The target is an AraC family transcriptional regulator from Blautia, possibly a single domain of it.

Target sequence: MYLQLEVNNIAASANVSPAYLSALFKKNQGISLSDFITSQRISAAARYLTTTTMSLKEISLKCGYANQYYFSTSFKKKMGITPSAYREQHT

Starting nanobody, numbered sequentially along its chain: QVQLQESGGGLVQAGGSLRLSCAASGSISSIIIMTWYRQAPGKQREWVATMFSDGSLFYASSVEGRFTLSRDNAKNTVYLQMNSLKPEDTAVYYCNLIGKDDAYWGQGTQVTVSS

The predicted pose of the binder on its target:
């Protein structure tokens, strides 16, 4: 399950700057830390959409989005379809 | 001069379990990111699982629910418990540990899952 992970929390736990952590992650993983976190948030949202009856608003908050609009936009950008369409196709 | 020693690989029947270990042989001041990758012949290296220093865990969708990443901080050892193994899990598994100053790779351990 996706955890609500923030770059600052990881950096603080390791006593390094957020910039240093991001550079270290990109060097090793080949993608930005923000892209990694976004991918994990969208993956978690997809699971909620297909395995629960949670509203889009509830899912957006659970996955760490400021509001449903940002969630829907990010989801569509990553998945190619809206959260509502995704749920419909996979349930 | 830190070296990683991976162990626990081998041949197992589909549905079986293996536990991989990744132990550091030298001093590592702190570990920030612990990752397992795998690479099957002729394929790109595939990310499997990551743990961050705050304990956050992430798994590739292909292994979620079957694999469990854990750490023993006292031993500087990272484990990958692999259950319900499938032939598609056949690969060389690599451990990667990233500390504050440097990053380290293991030599890899072969996992072969027969049908």
């Amino acid at each position: 399950m996706y955890l609500q992970l923030e770059v600052n929390n990881i950096a603080a736990s390791a006593n390094v700057s957020p910039a240093y952590l991001s550079a270290l992650f990109k060097k090793n993983q080949g993608i930005s830390l923000s892209d990694f976190i976004t991918s994990q948030r969208i993956s978690a949202a997809a699971r909620y959409l297909t395995t629960t009856t949670m509203s889009l608003k509830e899912i957006s908050l659970k996955c760490g989005y400021a509001n449903q609009y940002y969630f829907s936009t990010s989801f569509k950008k990553k998945m190619g379809i809206t959260p509502s369409a995704y749920r419909e196709q996979h349930t | 001069q830190v070296q990683l020693q991976e162990s626990g690989g081998g041949l197992v029947q589909a549905g079986g379990s293996l536990r991989l270990s990744c132990a550091a042989s030298g001093s590592i001041s702190s570990i920030i990111i612990m990752t397992w990758y795998r690479q099957a012949p002729g394929k790109q290296r595939e990310w499997v699982a990551t743990m961050f220093s705050d304990g956050s865990l992430f798994y590739a969708s292909s292994v979620e629910g079957r694999f469990t990443l854990s750490r023993d901080n006292a031993k500087n050892t990272v484990y990958l418990q692999m259950n319900s193994l499938k032939p598609e899990d056949t690969a060389v598994y690599y451990c990667n540990l990233i500390g504050k100053d440097d990053a380290y790779w293991g030599q890899g351990t072969q996992v072969t899952v027969s049908s």

Every structure and every shift in binding described here comes from prediction, not experiment.

## CDR2 and CDR3 together

What do the nanobody mutations F52M, S53Y, I98Y and K100V do? They are predicted to destabilize the complex severely. In the starting design, F52 lies against the target's I10, F25, L33 and F36, while S53 hydrogen-bonds to target S13. In CDR3, I98 meets target L24 and N28, and K100 meets V16 and Y20. With all four replaced, no reliable binding mode emerges.

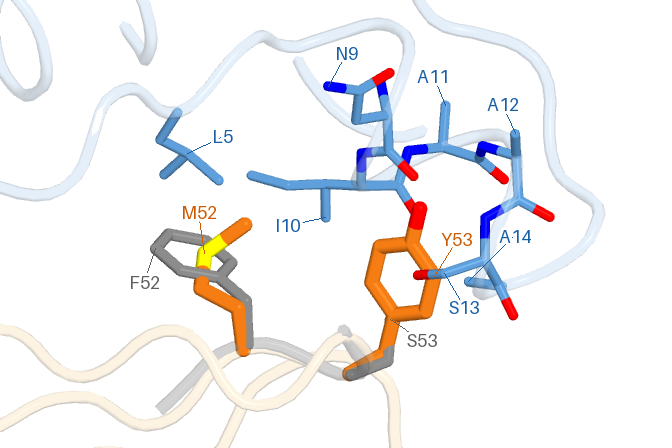
F52M and S53Y overlaid on the earlier pose near target N9, I10, S13 and A14, with old side chains gray, new ones orange and target residues blue. Dashes in these pictures mark polar contacts in a single prediction; the text counts only contacts that most of the models share.

## An amide and a serine

How about D54N with Y59S? Predicted affinity increases, and this mutant becomes the incumbent. Like the aspartate, N54 rests on target I10 and bonds through its backbone to S13. Position 59 only grazes target Q40 either way, and the binder's T35 loses its hydrogen bond to target Q29. Shedding a negative charge may help, but the contacts do not explain the gain.

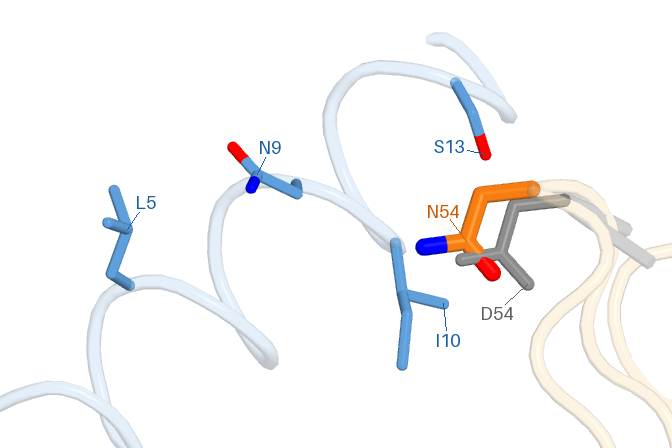
D54N beside target L5, N9, I10 and S13.

## Charges at 32 and 50

What happens with I32K and T50D? Predicted affinity decreases sharply, and the mutant cannot be placed with confidence. The incumbent's I32 sits on target A14, and T50 brushes target F36. Both neighbors are nonpolar, so the new charges may give up water without finding a partner.

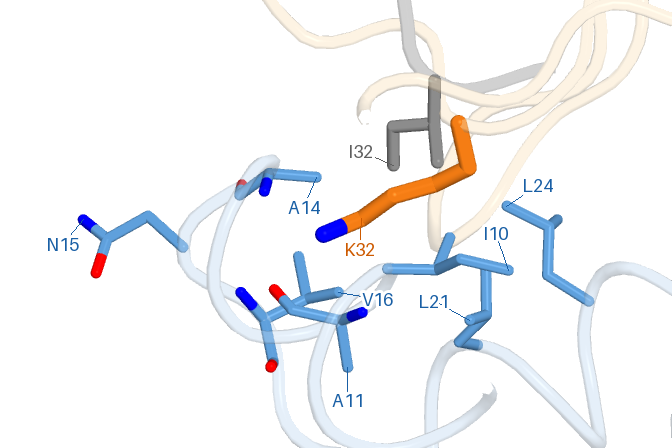
I32K overlaid on the earlier pose near target A14, V16 and L21.

## Moving the aromatic rings

Can the interface take F52I, F58N, G99F and K100Y? The set is predicted to be strongly destabilizing, and the pose becomes uncertain. It removes the ring at 52 and the one at 58, which lay against target F36, I37 and Q40. It also adds bulk in CDR3, where glycine skirted target L24. Lost packing and crowding are both plausible causes.

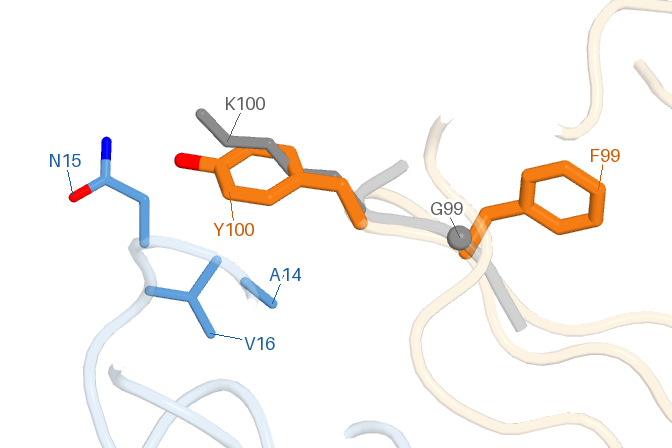
K100Y and G99F with target A14, N15 and V16.

## A mutation in every loop

Where do I32V, F52E, N54H and N96S lead? To a large decrease in predicted affinity, with no dependable pose. Glutamate puts a charge where F52 met a hydrophobic patch, and serine may be too short to keep N96's hydrogen bond to target Q29. The contacts with target A14 and I10 are altered too, so blame cannot be assigned.

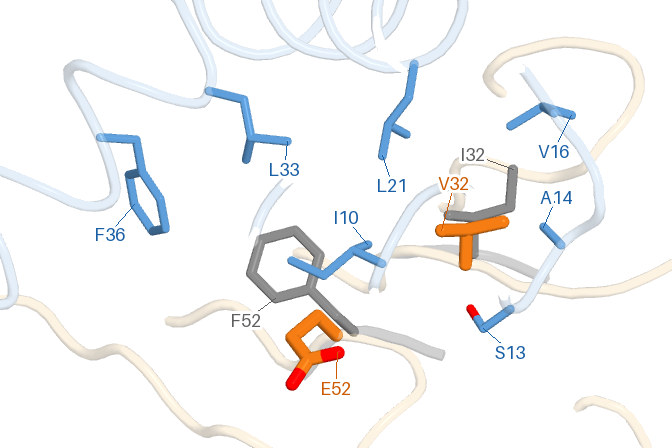
I32V and F52E with target I10, A14, L33 and F36.

## Rings at 32 and 54

What do I32F and N54Y bring? The pair is predicted to destabilize the complex. F32 reaches beyond target A14 to V16, L21 and L24, and Y54 lies against target N9, I10 and S13. However, the backbone hydrogen bond from 54 to S13 disappears. The extra packing may not repay that loss.

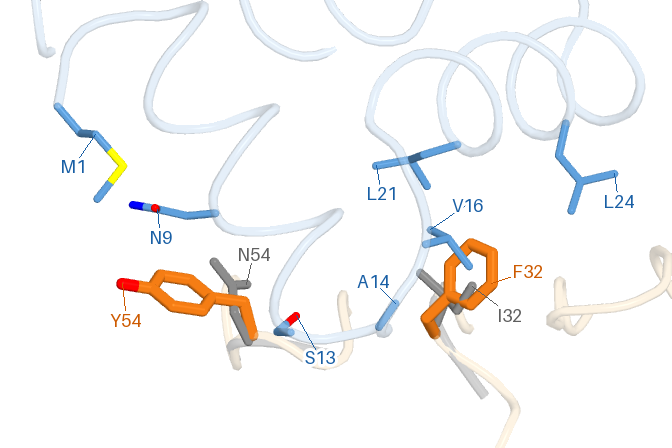
I32F and N54Y among target N9, S13, A14, V16, L21 and L24.

## Smaller side chains

How does the complex respond to I32A, F52Q, N96S and I98G? Predicted affinity falls steeply, and no convincing arrangement is found. Alanine and glycine strip away the carbon that covered target A14 and L24, while glutamine offers a polar tip to the F36 patch. Much of the hydrophobic contact is probably gone.

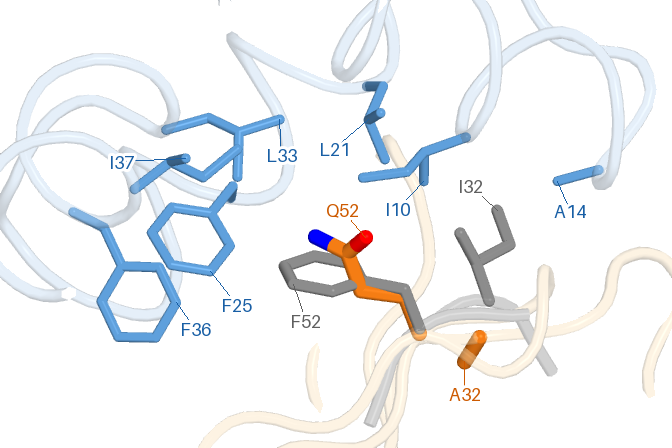
F52Q and I32A overlaid on the earlier pose near target I10, A14, F25 and F36.

## Methionine and tyrosine

What comes of I33M with K100Y? The complex is predicted to be much less stable. Locally, little looks amiss: M33 keeps target F25 and adds L24, while Y100 retains the lysine's contacts and gains a hydrogen bond to the target's A14 backbone. But the binder's F52 loses touch with target F36, which may matter more than those additions.

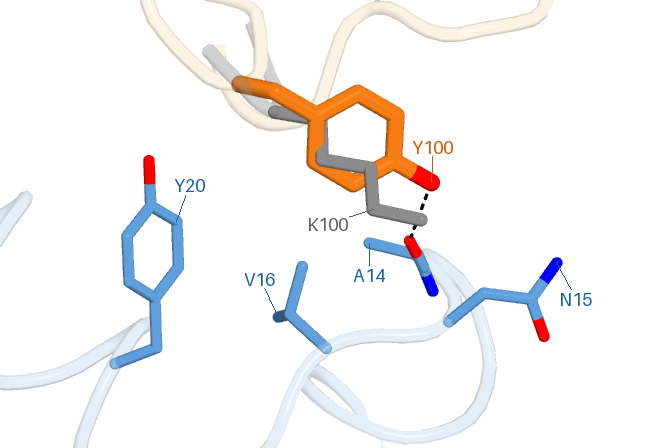
K100Y beside target A14, N15, V16 and Y20.

## Threonines to serines

Do T35S and T50S, each removing a methyl group, make a difference? Yes, predicted affinity decreases. Position 35 still just reaches target Q29, but 50 loses its light contact with target F36. The binder's S53 gains a hydrogen bond to the target's I10 backbone, so the contacts give no clear reason. The threonines may help support the binding face.

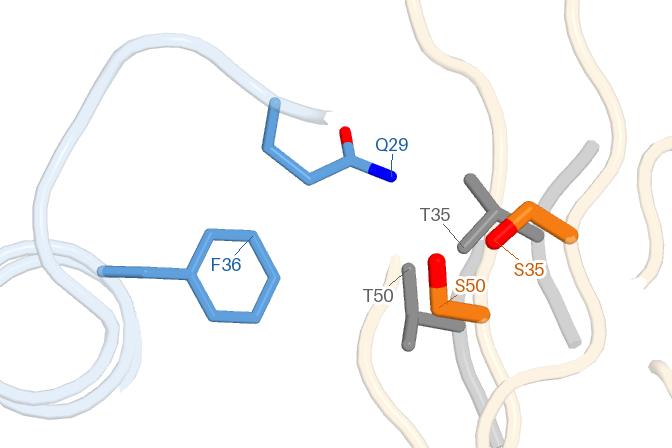
T35S and T50S near target Q29 and F36.

## Charges in CDR2, branches in CDR3

What about N54D, F58R, I98V and G99T? They are predicted to destabilize the complex greatly. The nanobody adopts a different pose: residue 54 moves from target I10 to Y20 and L24, 58 from the F36 region to A14, and 98 from L24 to F36. With the interface rearranged, this says little about any one mutation in the original pose.

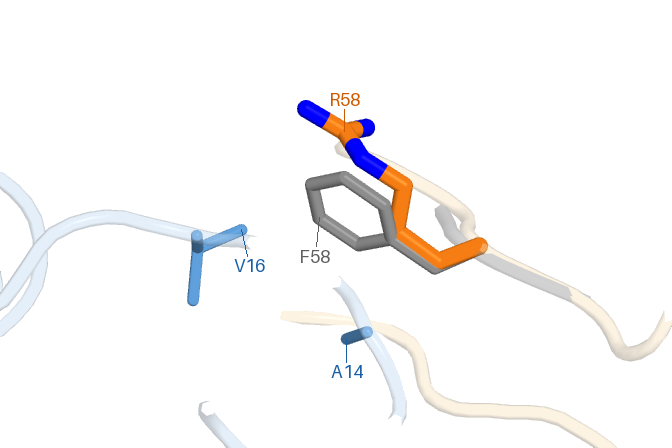
F58R near target A14 and V16, with the old binder overlaid on the new pose.

## Leucine at 52

How do F52L, S56V, S59G and N96F fare? Predicted affinity drops a long way, and the binding mode is unresolved. Positions 56 and 59 had only glancing contacts. Leucine is hydrophobic but lacks F52's broad, flat face, and phenylalanine at 96 cannot replace the side-chain hydrogen bond to target Q29.

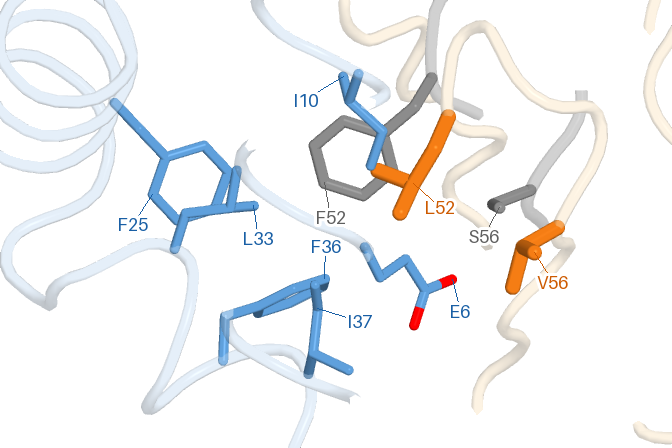
F52L and S56V with target E6, I10, F25, L33 and F36.

## Arginine at 33

What follows from I33R, S53T, F58L and K100L? A large predicted destabilization, with no trustworthy pose. Arginine brings a long, charged side chain to where isoleucine lay against target F25, which may be a poor fit. The other mutations disturb contacts with target S13, F36 and V16, so the cause stays open.

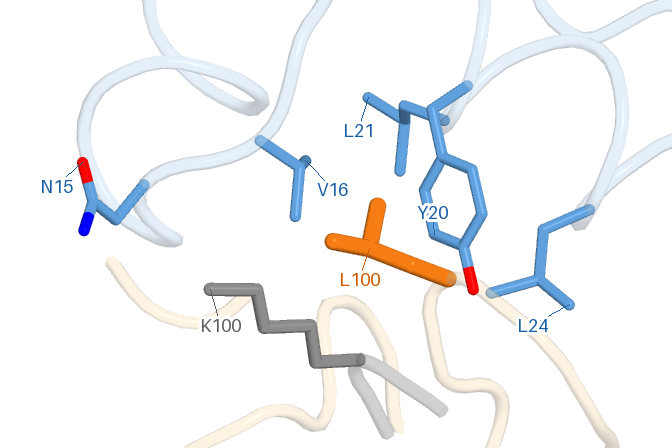
K100L overlaid on the earlier pose near target V16, Y20 and L24.

## Relocating an aspartate

What is the effect of S56D with D101S? Predicted affinity is essentially unchanged, and the incumbent stays. D56 presses against target E6, bringing two negative charges together, while S101 gives up a faint contact with target Y20. These positions may be tolerant, or small effects may cancel.

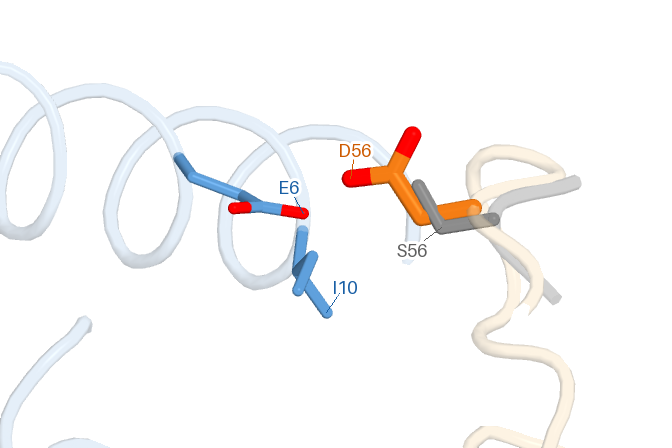
S56D beside target E6 and I10.

## Positions 56, 58, 101 and 103

And S56T, F58R, D101M and A103G? They are predicted to stabilize the complex, and all four pass into the new incumbent. R58 gives up the phenylalanine's contacts with target F36 and I37, keeps Q40 and forms a salt bridge with E6, though it also nears the target's positive R41. G103 makes a backbone hydrogen bond to target N28, while T56 and M101 touch the target only lightly.

Elsewhere, the binder's I32 gains target L21, T50 bonds to target Q40, and F52 picks up target I37 while losing L33. The salt bridge is an appealing explanation, but no mutant isolates it.

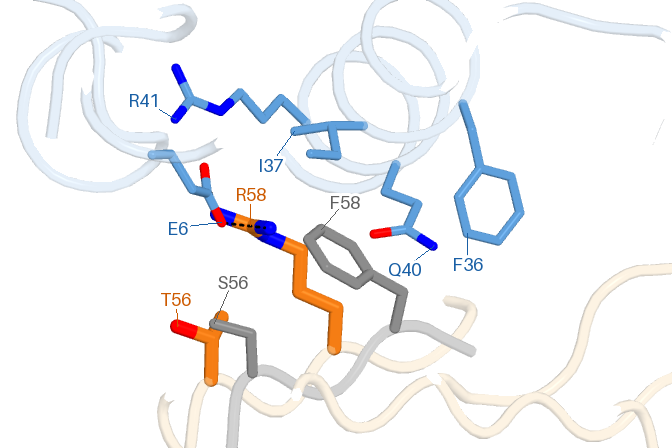
F58R and S56T with target E6, F36, I37, Q40 and R41.

## Histidine and valine

What do F52H and K100V do to this incumbent? Predicted affinity decreases greatly, and the pose is no longer well defined. Histidine is a smaller, more polar ring for covering target I10, F36 and I37. Valine cannot offer the hydrogen bond that K100 now makes to the target's A14 backbone.

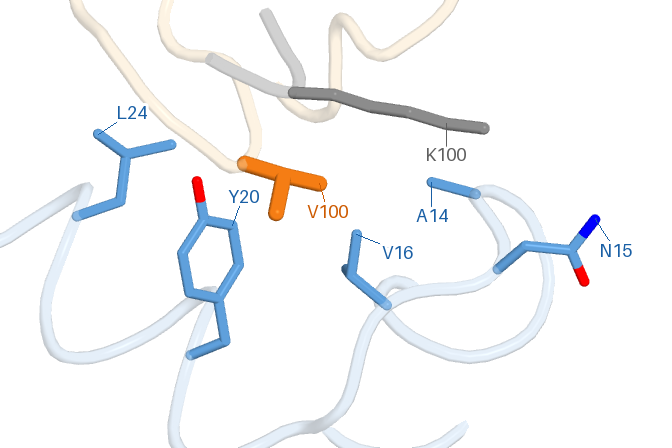
K100V overlaid on the earlier pose near target A14, V16 and Y20.

## A proline in CDR3

How are I32Y, T56D, N96R and G99P received? They are predicted to destabilize the complex heavily, leaving no credible pose. The incumbent's N96 bonds to target N28 and Q29, a geometry that the longer arginine may not reproduce. Proline could also reshape CDR3, and tyrosine could crowd target A14 and L21.

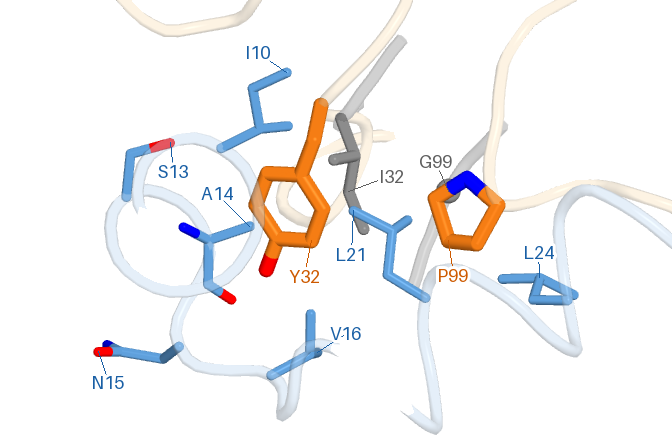
I32Y and G99P overlaid on the earlier pose near target A14, V16, L21 and L24.

## Position 53 and the CDR3 flanks

What results from S53T, I98V, M101S and Y104R? Predicted affinity falls markedly. The pose shifts, and T53 merely leans on target S13 and A14, where serine bonded to S13 and the I10 backbone. The shorter V98 misses target F25, and 101 and 104 lose their light contacts. The binder's T50 also loses its bond to target Q40. These small losses probably add up.

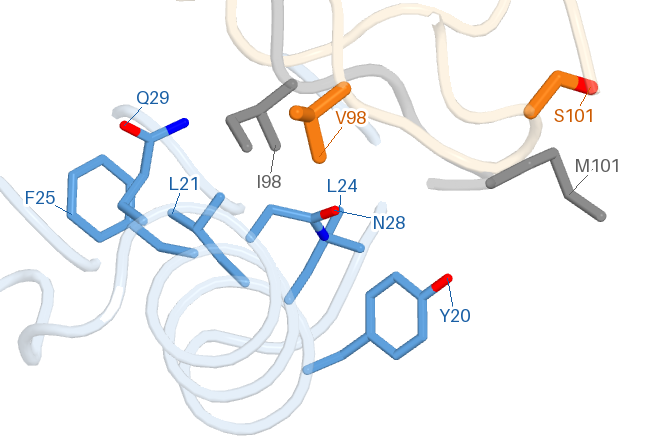
I98V and M101S near target Y20, L24, F25 and N28.

## Polar residues in CDR1

What if the mutations are I32E, I33T, K100N and Y104F? The predicted destabilization is large, and the nanobody has no assured placement. Two isoleucines facing the target's nonpolar A14, L21 and F25 become charged or polar. Asparagine also lacks the long carbon chain that K100 lays against target V16.

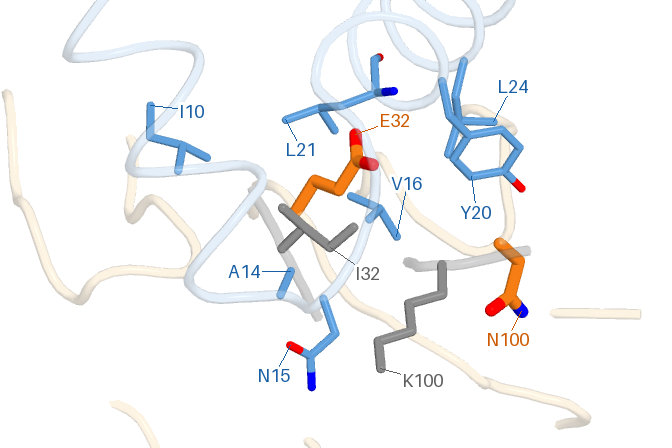
K100N and I32E overlaid on the earlier pose near target A14, V16, Y20 and L21.

## Trimming CDR1

What do I32V and T35A change? Predicted affinity decreases substantially. V32 keeps target A14 but no longer reaches L21, and A35 loses a slight contact with target F36. The binder's T50 lets go of target F36 and Q40, and F52 trades target I37 for L33. New contacts from S53 and R58 apparently do not compensate.

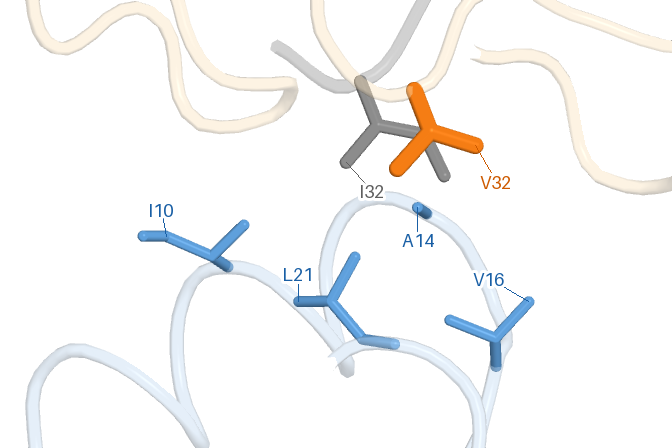
I32V beside target I10, A14, V16 and L21.

## What this target wants

The best design carries D54N, S56T, F58R, Y59S, D101M and A103G. Its predicted affinity is far higher than the starting nanobody's, and its modelled interface is moderately confident.

Final sequence: QVQLQESGGGLVQAGGSLRLSCAASGSISSIIIMTWYRQAPGKQREWVATMFSNGTLRSASSVEGRFTLSRDNAKNTVYLQMNSLKPEDTAVYYCNLIGKMDGYWGQGTQVTVSS

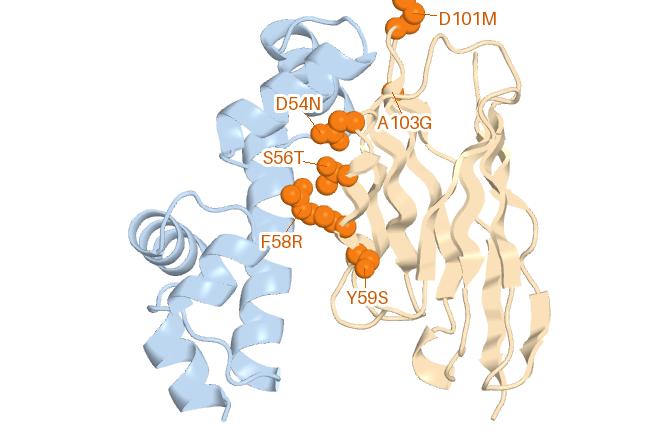
The final complex, with the target pale blue, the binder pale orange and side chains that differ from the start as orange spheres.

The predictions favor a hydrophobic core that keeps its original shapes: binder F52 on target I10, F36 and I37, I32 on A14 and L21, I33 on F25, and I98 on L24 and F25. Framework W47 adds contact with target F36. Every mutant that changes 32, 33, 52 or 98 loses predicted affinity, though always with other mutations present.

Around that core, they favor well-placed polar groups: binder S53 and N54 at target S13, T50 at Q40, Y37 at Q29, N96 at N28 and Q29, and the G103 backbone at N28. Lysine suits position 100, lying along target V16 and bonding to the A14 backbone. Arginine at 58 can pair with target E6, provided the pose holds. The lightly engaged positions 56, 59 and 101 appear most open to change.

The predictions argue against charges facing the hydrophobic patches, against trimming the core or the threonines at 35 and 50, and against adding bulk merely to gain contacts.